# Reading a nanobody interface, one round of substitutions at a time

The starting design is a 120-residue nanobody that sits against several strands and neighboring loops of an FAD-binding FR-type domain-containing protein from Bacteroidia.

Target: MATISKAKVLSIKEHGSEIREYTFLLEKNHYFEAGSFLQLTLEQKEEYTRWPDSRNFSIASAFSEAGTIKLVIEKVGVYTTRIFNELSVGSVCTVKYAFGDFLLPFFDKTAPVCCIAGGTGIAPILSFCEQLQREHQSNRLHVYYSFKNEAEQQGVEILKTMVPPSQLHLFCTRQALHNLPNRRMDWNDIQQSKLDLKQAHFYICGGESFTSYFRKNLNEVGAANIYTDEW

Starting nanobody: EVQLVESGGGLVQAGGSLRLSCAASGFTISGAVTTWYRQAPGKEREWVAAIFPDGSTMYADSVKGRFTISRDNSKNTVYLQMNSLKPEDTAVYYCNVLIIESSGLVLDYWGQGTQVTVSS

In silico complex, binder last:
Amino acid sequence: MATISKAKVLSIKEHGSEIREYTFLLEKNHYFEAGSFLQLTLEQKEEYTRWPDSRNFSIASAFSEAGTIKLVIEKVGVYTTRIFNELSVGSVCTVKYAFGDFLLPFFDKTAPVCCIAGGTGIAPILSFCEQLQREHQSNRLHVYYSFKNEAEQQGVEILKTMVPPSQLHLFCTRQALHNLPNRRMDWNDIQQSKLDLKQAHFYICGGESFTSYFRKNLNEVGAANIYTDEW
Amino acid sequence: EVQLVESGGGLVQAGGSLRLSCAASGFTISGAVTTWYRQAPGKEREWVAAIFPDGSTMYADSVKGRFTISRDNSKNTVYLQMNSLKPEDTAVYYCNVLIIESSGLVLDYWGQGTQVTVSS
Repeated sequence: MATISKAKVLSIKEHGSEIREYTFLLEKNHYFEAGSFLQLTLEQKEEYTRWPDSRNFSIASAFSEAGTIKLVIEKVGVYTTRIFNELSVGSVCTVKYAFGDFLLPFFDKTAPVCCIAGGTGIAPILSFCEQLQREHQSNRLHVYYSFKNEAEQQGVEILKTMVPPSQLHLFCTRQALHNLPNRRMDWNDIQQSKLDLKQAHFYICGGESFTSYFRKNLNEVGAANIYTDEW
Repeated sequence: EVQLVESGGGLVQAGGSLRLSCAASGFTISGAVTTWYRQAPGKEREWVAAIFPDGSTMYADSVKGRFTISRDNSKNTVYLQMNSLKPEDTAVYYCNVLIIESSGLVLDYWGQGTQVTVSS
């Protein structure tokens, strides 16, 4: 059963002009699994007997007793432009949560969790990282994250606090940054991890071509556990 | 070390008033989001009121017009003035502080809680 809650903007972190990281305080705080998504509506009603026009966003944080959630939102159309224009610090919107099946493995608490993310596809990965850190399982995390430029490196500072340094792999495609590959991430980069293909859980989140490319390569080498989430 | 010390709870007759305090040490409360929660026996924890770094406030519908949240930066303390108290306001009241670091990391701290009992 999904929960409907008012959500108040606590902070906004800008990643260039097109991507923002919003932190919200929920009025009604109910448990959700890491990797879940919500529906956000700007339409204010006294009762939501019919759910209004909304947009889906992965929750970029793990469940917190303090009632906070984080979203990574890219301005891609009219509704997300409305979000950027209408939601400032202190603004209130309404969310319906939680949905989705892009979730950490319920019965496997030991195998590596390898996350392959492009752009704003990092959002559910941030949720996984936060959850596993709280469970003292950060050593399971392997993160491969491709972003366009220095401004659009949402979540990198957080990832550095949660993922073992030798297991965090960053790629900047459209700008030369010191000590980072200035190219698209490819399958060879993932192969260098030498993860056990039968044990490891591979989570892929990004655009359709990004997701299809890595899913195809993982299937061809016989990886047993592959999960995808497309935007 | 971050510490939150709640005080001001107690027993009061319906219609009466109480003022709760949340005194902070180890950080500057003016840069944090401070929220009061309450939890009555057998019920879920309920959001009550919040004050934000810019001084803006929000209230749950059940307390609007009766409760006022405020901050005294010189004393590093947030207050909850509770007027026109009702038996339904009986609960343990918790102070919660949120600090959002430049990295985007959200840190939260909780007080131990203070009992408010409103007799009819």

Residues are numbered sequentially along each chain, not by an antibody scheme. All structures and outcomes here come from computation, and none has been measured.

The nanobody's CDR1 and CDR2 loops cover target Lys8 and Leu10. CDR3 lies across target Leu10, Ser11, Thr23 and Thr68, and its backbone hydrogen-bonds to Lys13, Lys70 and Glu157. From the framework, Trp47 rests on target Leu25 and Glu27, while Tyr37 and Trp110 meet Ala66.

Each round alters the working design, the best so far, and is compared with it.

## Round 1

Q: What does D108E do in CDR3?

A: The variant is predicted to bind worse and is dropped. Glu108 rests against target Ala66 as Asp108 does, but binder Ile100 loses contact with target Thr23. The longer side chain keeps its charge and finds no new partner, and it may nudge the loop out of place.

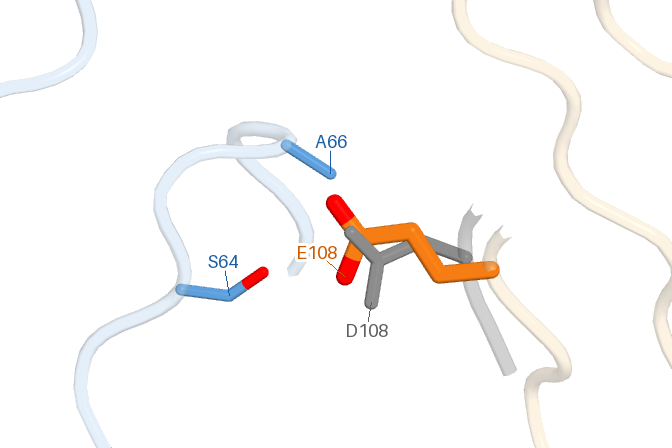
D108E near target Ser64 and Ala66, with the old side chain gray, the new one orange and target residues blue. Dashes in these pictures mark polar contacts in a single prediction; the text follows the consensus of the predictions, so the two can differ.

## Round 2

Q: How does M58S/D108E, spanning CDR2 and CDR3, compare?

A: It is predicted to bind far worse, with no reliable placement on the target. Met58 lies against target Lys8, whose long hydrocarbon stem suits a flexible nonpolar partner. Serine is probably too short to replace it. The drop exceeds that of D108E alone, implicating M58S, at least in this combination.

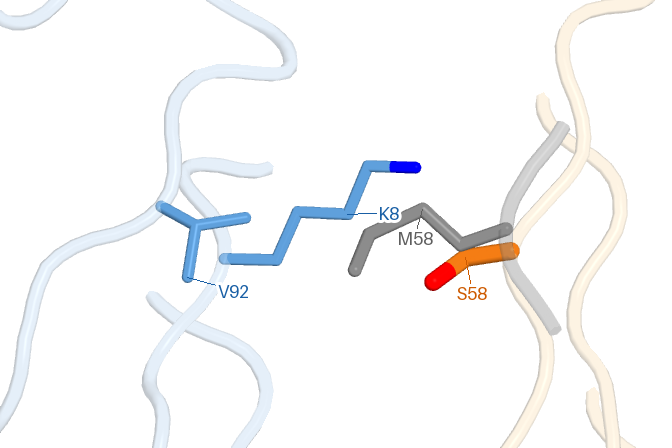
M58S with target Lys8 and Val92.

## Round 3

Q: What follows from G104Y in CDR3?

A: Predicted binding is much worse. The backbone of Gly104 hydrogen-bonds to target Lys70, but with tyrosine the complex has no dependable arrangement. A large aromatic ring may not fit where the loop runs so close to the target.

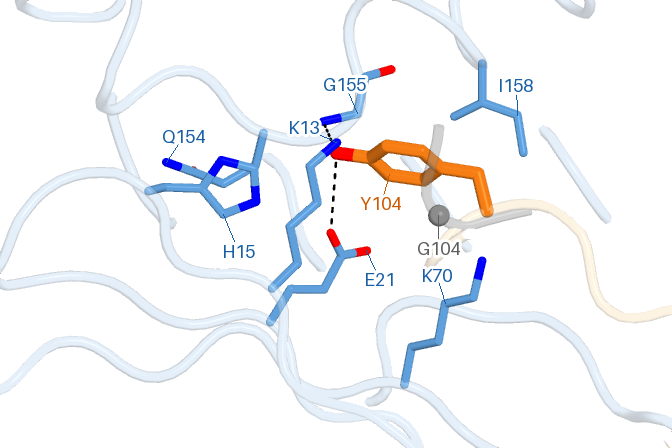
G104Y amid target Lys13, His15, Glu21 and Lys70.

## Round 4

Q: What happens when CDR2 and CDR3 change through T57I/D108E?

A: The pair is expected to bind far worse. Thr57 only grazes target Lys8, Asp108 meets Ala66, and the variant's position is uncertain. Replacing threonine's hydroxyl with more hydrocarbon may disturb CDR2, but so faint a contact does not explain the added loss over D108E alone.

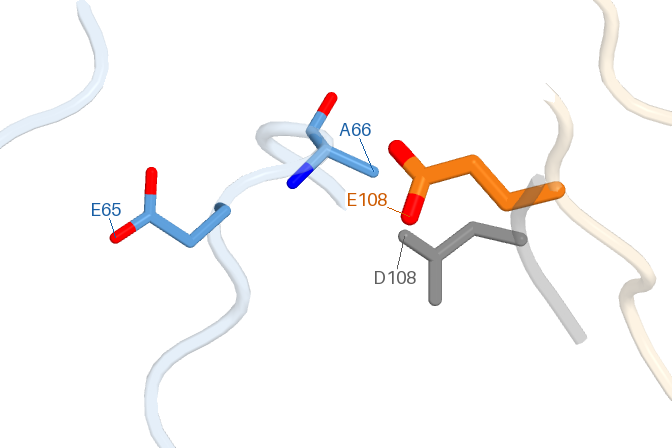
D108E beside target Glu65 and Ala66.

## Round 5

Q: How does CDR3 respond to L98F/S102G?

A: Modelled binding is far worse, and no convincing complex emerges. In the working design, Leu98 presses on target Thr68 and the Ser102 backbone hydrogen-bonds to Lys13. Phenylalanine could crowd the first site and glycine could loosen the loop, but their effects cannot be separated.

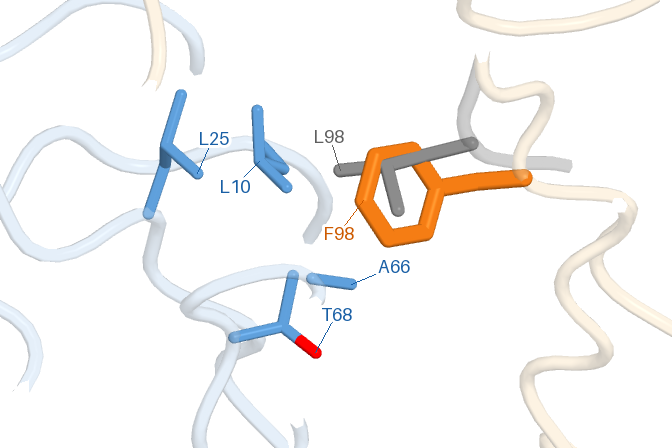
L98F with target Leu10, Leu25, Ala66 and Thr68.

## Round 6

Q: What is the effect of T35Y/F52A, in CDR1 and CDR2?

A: This variant is predicted to bind much worse. Thr35 brushes target Leu25, while the Phe52 ring covers Lys8 and Leu10. The substitutions add bulk at one spot and remove a broad nonpolar surface at the other. Either could explain why the nanobody finds no clear seat.

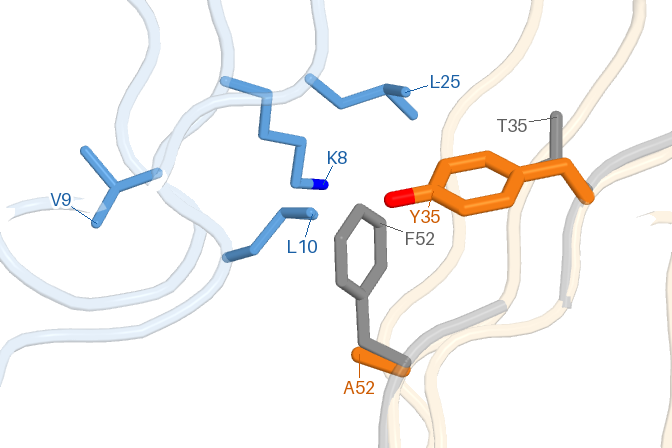
T35Y/F52A laid onto the working design's pose, near target Lys8, Leu10 and Leu25.

## Round 7

Q: How does V33W/L105R, in CDR1 and CDR3, fare?

A: It is predicted to bind far worse and has no trustworthy pose. Val33 sits against target Leu10, where tryptophan may be too large. Leu105 lightly touches target Lys70, Ile158 and Met162, so arginine might bring positive charge to a lysine and two nonpolar neighbors. Either substitution could be responsible.

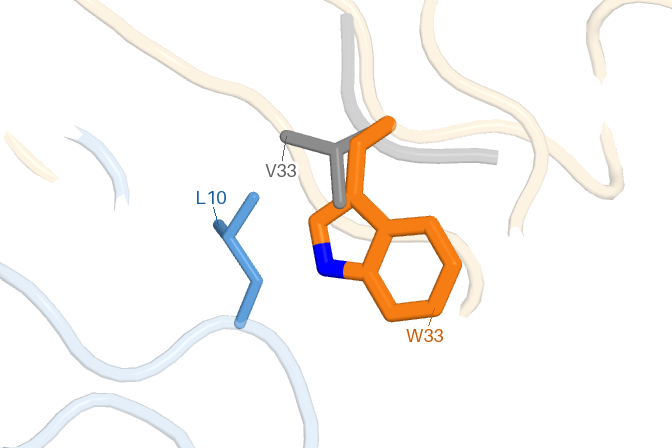
V33W next to target Leu10.

## Round 8

Q: What comes of L98Q/I100K within CDR3?

A: Expected binding is far worse, with the docking left unresolved. Leu98 contacts target Thr68, and Ile100 spans Leu10, Ser11 and Thr23. Burying an amide and a charge in place of these hydrophobic side chains is probably costly, though each one's share is unknown.

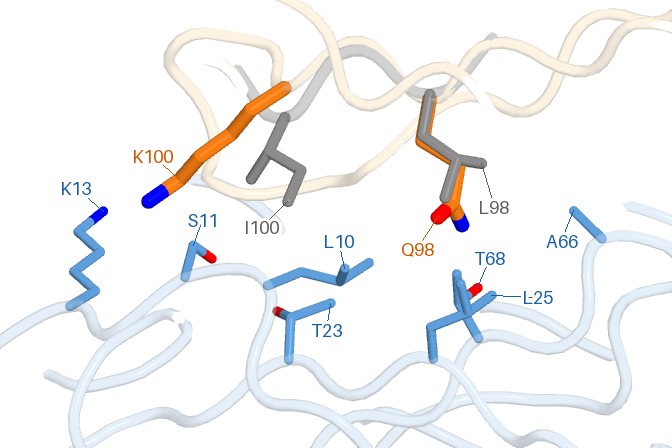
L98Q/I100K laid onto the working design's pose, near target Leu10, Ser11, Thr23 and Thr68.

## Round 9

Q: What does F52Y/S103K do across CDR2 and CDR3?

A: The design is predicted to bind far worse, and its placement is unreliable. Phe52 lies on target Lys8 and Leu10, where an added hydroxyl might lack a partner. Ser103 touches target Glu157, and its backbone hydrogen-bonds to that residue and Lys13. A lysine here could pair with the glutamate but also be repelled by Lys13. Neither substitution is isolated.

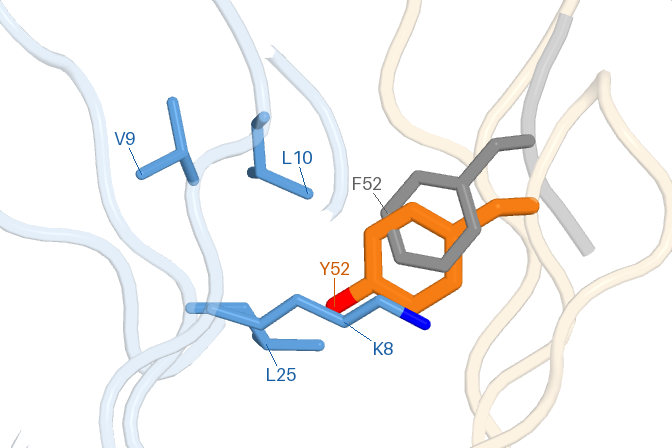
F52Y with target Lys8, Val9, Leu10 and Leu25.

## Round 10

Q: What follows from G104N in CDR3?

A: The nanobody is predicted to bind better, and this becomes the working design. Asn104 keeps the backbone hydrogen bond to target Lys70, adds hydrogen bonds to Ser11, Glu21 and Thr23, and leans on Lys13. A compact amide, able to both donate and accept, appears to suit this polar patch in a way tyrosine does not.

Elsewhere, binder Phe52 reaches target Leu25 and binder Ser56 hydrogen-bonds to Lys8. The gain comes despite Ile100 leaving target Thr23, Ser102 losing its bond to Lys13, and framework Lys64 approaching the like-charged target Lys6.

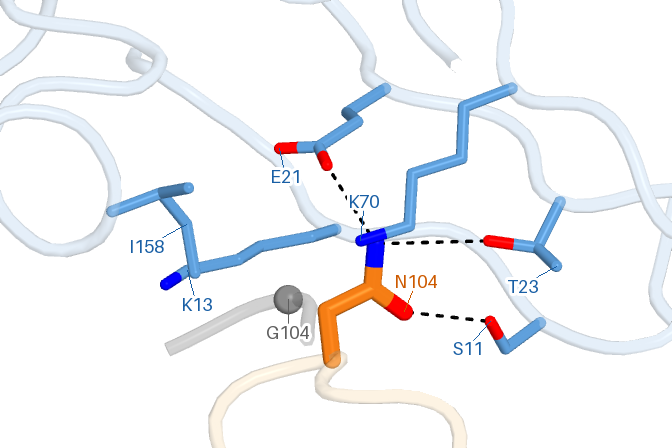
G104N among target Ser11, Lys13, Glu21, Thr23 and Lys70.

## Round 11

Q: How does L98V/S103T in CDR3 compare?

A: Predicted binding is better, so both substitutions are carried forward. Val98 maintains the contact with target Thr68, while Thr103 only skims Lys13, giving up serine's backbone hydrogen bond. Binder Val33, Asn96 and Ile100 pick up contacts with target Leu10, Ala66 and Thr23, respectively. The smaller valine may let the surfaces settle together, but the credit belongs to the pair.

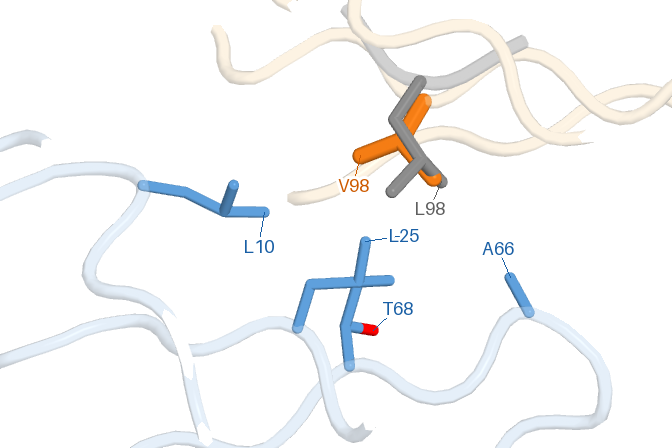
L98V with target Leu10, Leu25, Ala66 and Thr68.

## Round 12

Q: What happens to the design with F52Y/M58Q in CDR2?

A: It is expected to bind far worse and is set aside. Phe52 covers target Lys8, Leu10 and Leu25, with Met58 also against Lys8. Making both more polar may spoil this greasy contact, and the variant lacks a credible pose. Tyr52 has now appeared in two poor variants, though never alone.

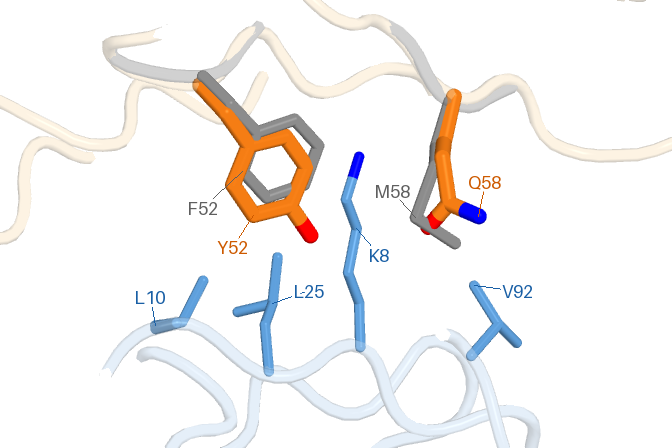
F52Y/M58Q laid onto the working design's pose, near target Lys8, Leu10, Leu25 and Val92.

## Round 13

Q: What is the effect of V33T/E101T, in CDR1 and CDR3?

A: This pair is predicted to bind better and joins the working design. Val33 rests on target Leu10, whereas the similarly shaped but more polar Thr33 only brushes Leu10 and Leu25. Neither Glu101 nor Thr101 makes lasting contact with the target. The contacts do not explain the gain, which might reflect loop shape or the removal of a negative charge.

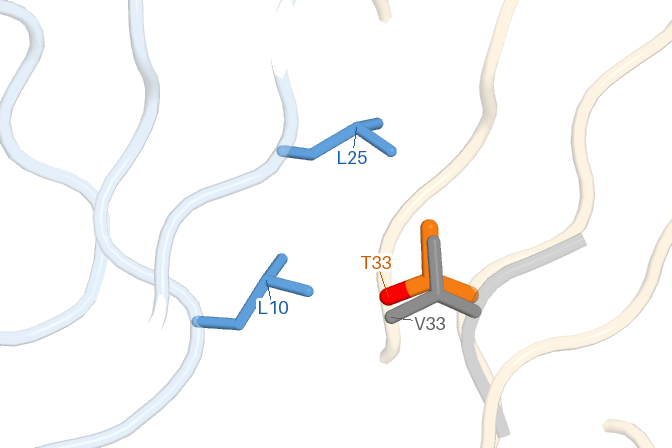
V33T beside target Leu10 and Leu25.

## Round 14

Q: What does F52V do by itself in CDR2?

A: Binding is predicted to be far worse, so Phe52 stays. Valine still meets target Lys8 and Leu10 but falls short of Leu25, and binder Met58 loses a contact with target Lys6. Being hydrophobic seems insufficient here without the ring's reach.

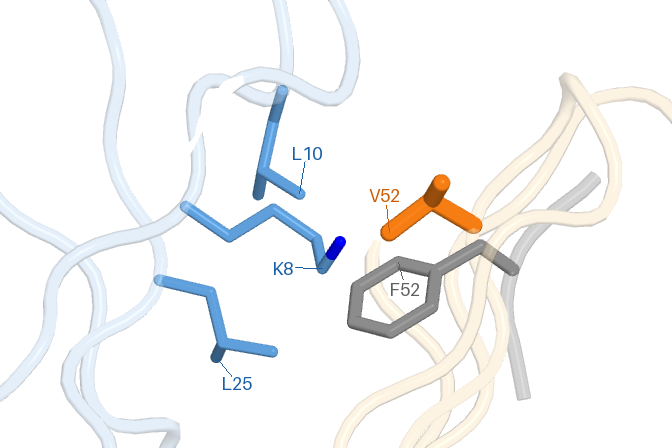
F52V with target Lys8, Leu10 and Leu25.

## Round 15

Q: How does F52V/D108A, in CDR2 and CDR3, fare?

A: It is predicted to bind worse and is not kept. Val52 again misses target Leu25, and Ala108 has only a faint touch on Ala66, where aspartate sits firmly. Binder Met58 leaves target Lys6, and Asn104 loses its hydrogen bond to Ser11. The drop is milder than with F52V alone, which these contacts do not account for.

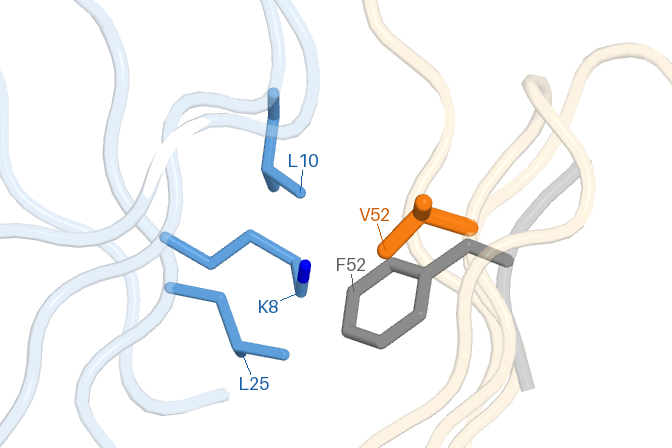
F52V near target Lys8, Leu10 and Leu25.

## Round 16

Q: What comes of T33V/F52L, in CDR1 and CDR2?

A: The variant is predicted to bind much worse and is dropped. Restoring Val33 firms up the contact with target Leu10, but Leu52, like valine, reaches Lys8 and Leu10 without Leu25. Binder Met58 and Val106 also part from target Lys6 and Thr68, respectively. Losing the ring is a plausible cause, though the reversal at position 33 may contribute.

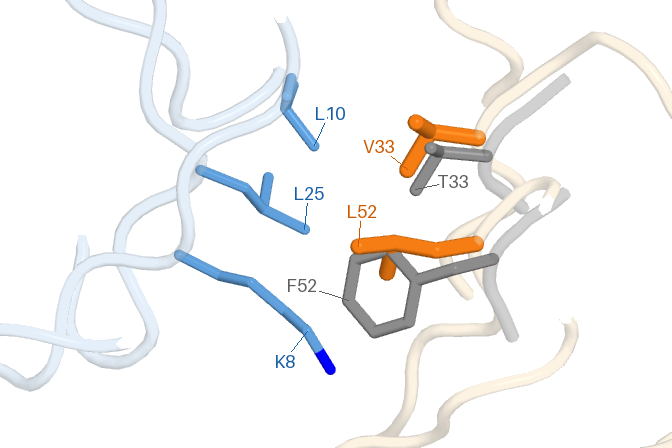
T33V/F52L with target Lys8, Leu10 and Leu25.

## The resulting design

The best design overall comes from round 13 and carries V33T/L98V/E101T/S103T/G104N. It is predicted to bind far better than the start, with a confidently modelled interface.

Final nanobody: EVQLVESGGGLVQAGGSLRLSCAASGFTISGATTTWYRQAPGKEREWVAAIFPDGSTMYADSVKGRFTISRDNSKNTVYLQMNSLKPEDTAVYYCNVVIITSTNLVLDYWGQGTQVTVSS

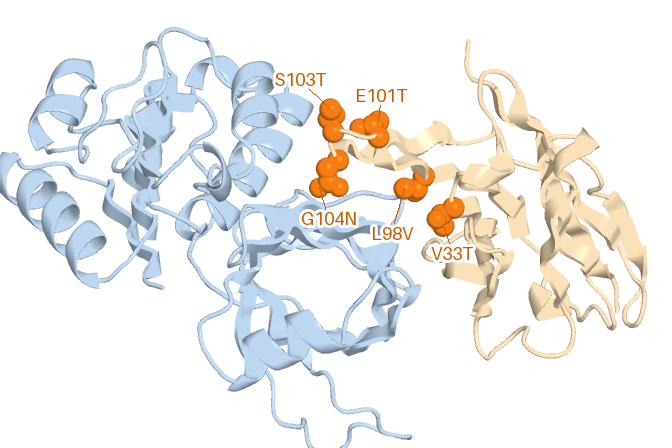
The final complex, with the target pale blue, the binder pale orange and side chains that differ from the start as orange spheres.

## What this target wants from a binder

The predictions favor nonpolar cover over the target's strands, with hydrogen bonding alongside. The clearest preferences are phenylalanine at binder position 52, spanning target Lys8, Leu10 and Leu25, and asparagine at 104. In the final complex, that asparagine hydrogen-bonds to target Ser11 and Glu21, touches Lys13 and holds Lys70 through its backbone.

Around these, the favored design places Met58 against target Lys6 and Lys8, Ser56 in a hydrogen bond with Lys8, Ile100 on Leu10 and Ser11, and compact valines at 98 and 106 on Thr68. Binder Tyr37 hydrogen-bonds to the backbone of target Ala66, which Asn96, Asp108 and Trp110 surround, while Trp47 rests on Glu27. The threonines at 33, 101 and 103 are supported only as members of pairs.

The predictions argue against shrinking Phe52, putting tyrosine at 104 or lengthening Asp108 to glutamate. More tentatively, since the evidence comes from paired substitutions, they disfavor large rings at 33, 35 and 98, and polar or charged replacements at 52, 58, 98, 100 and 105.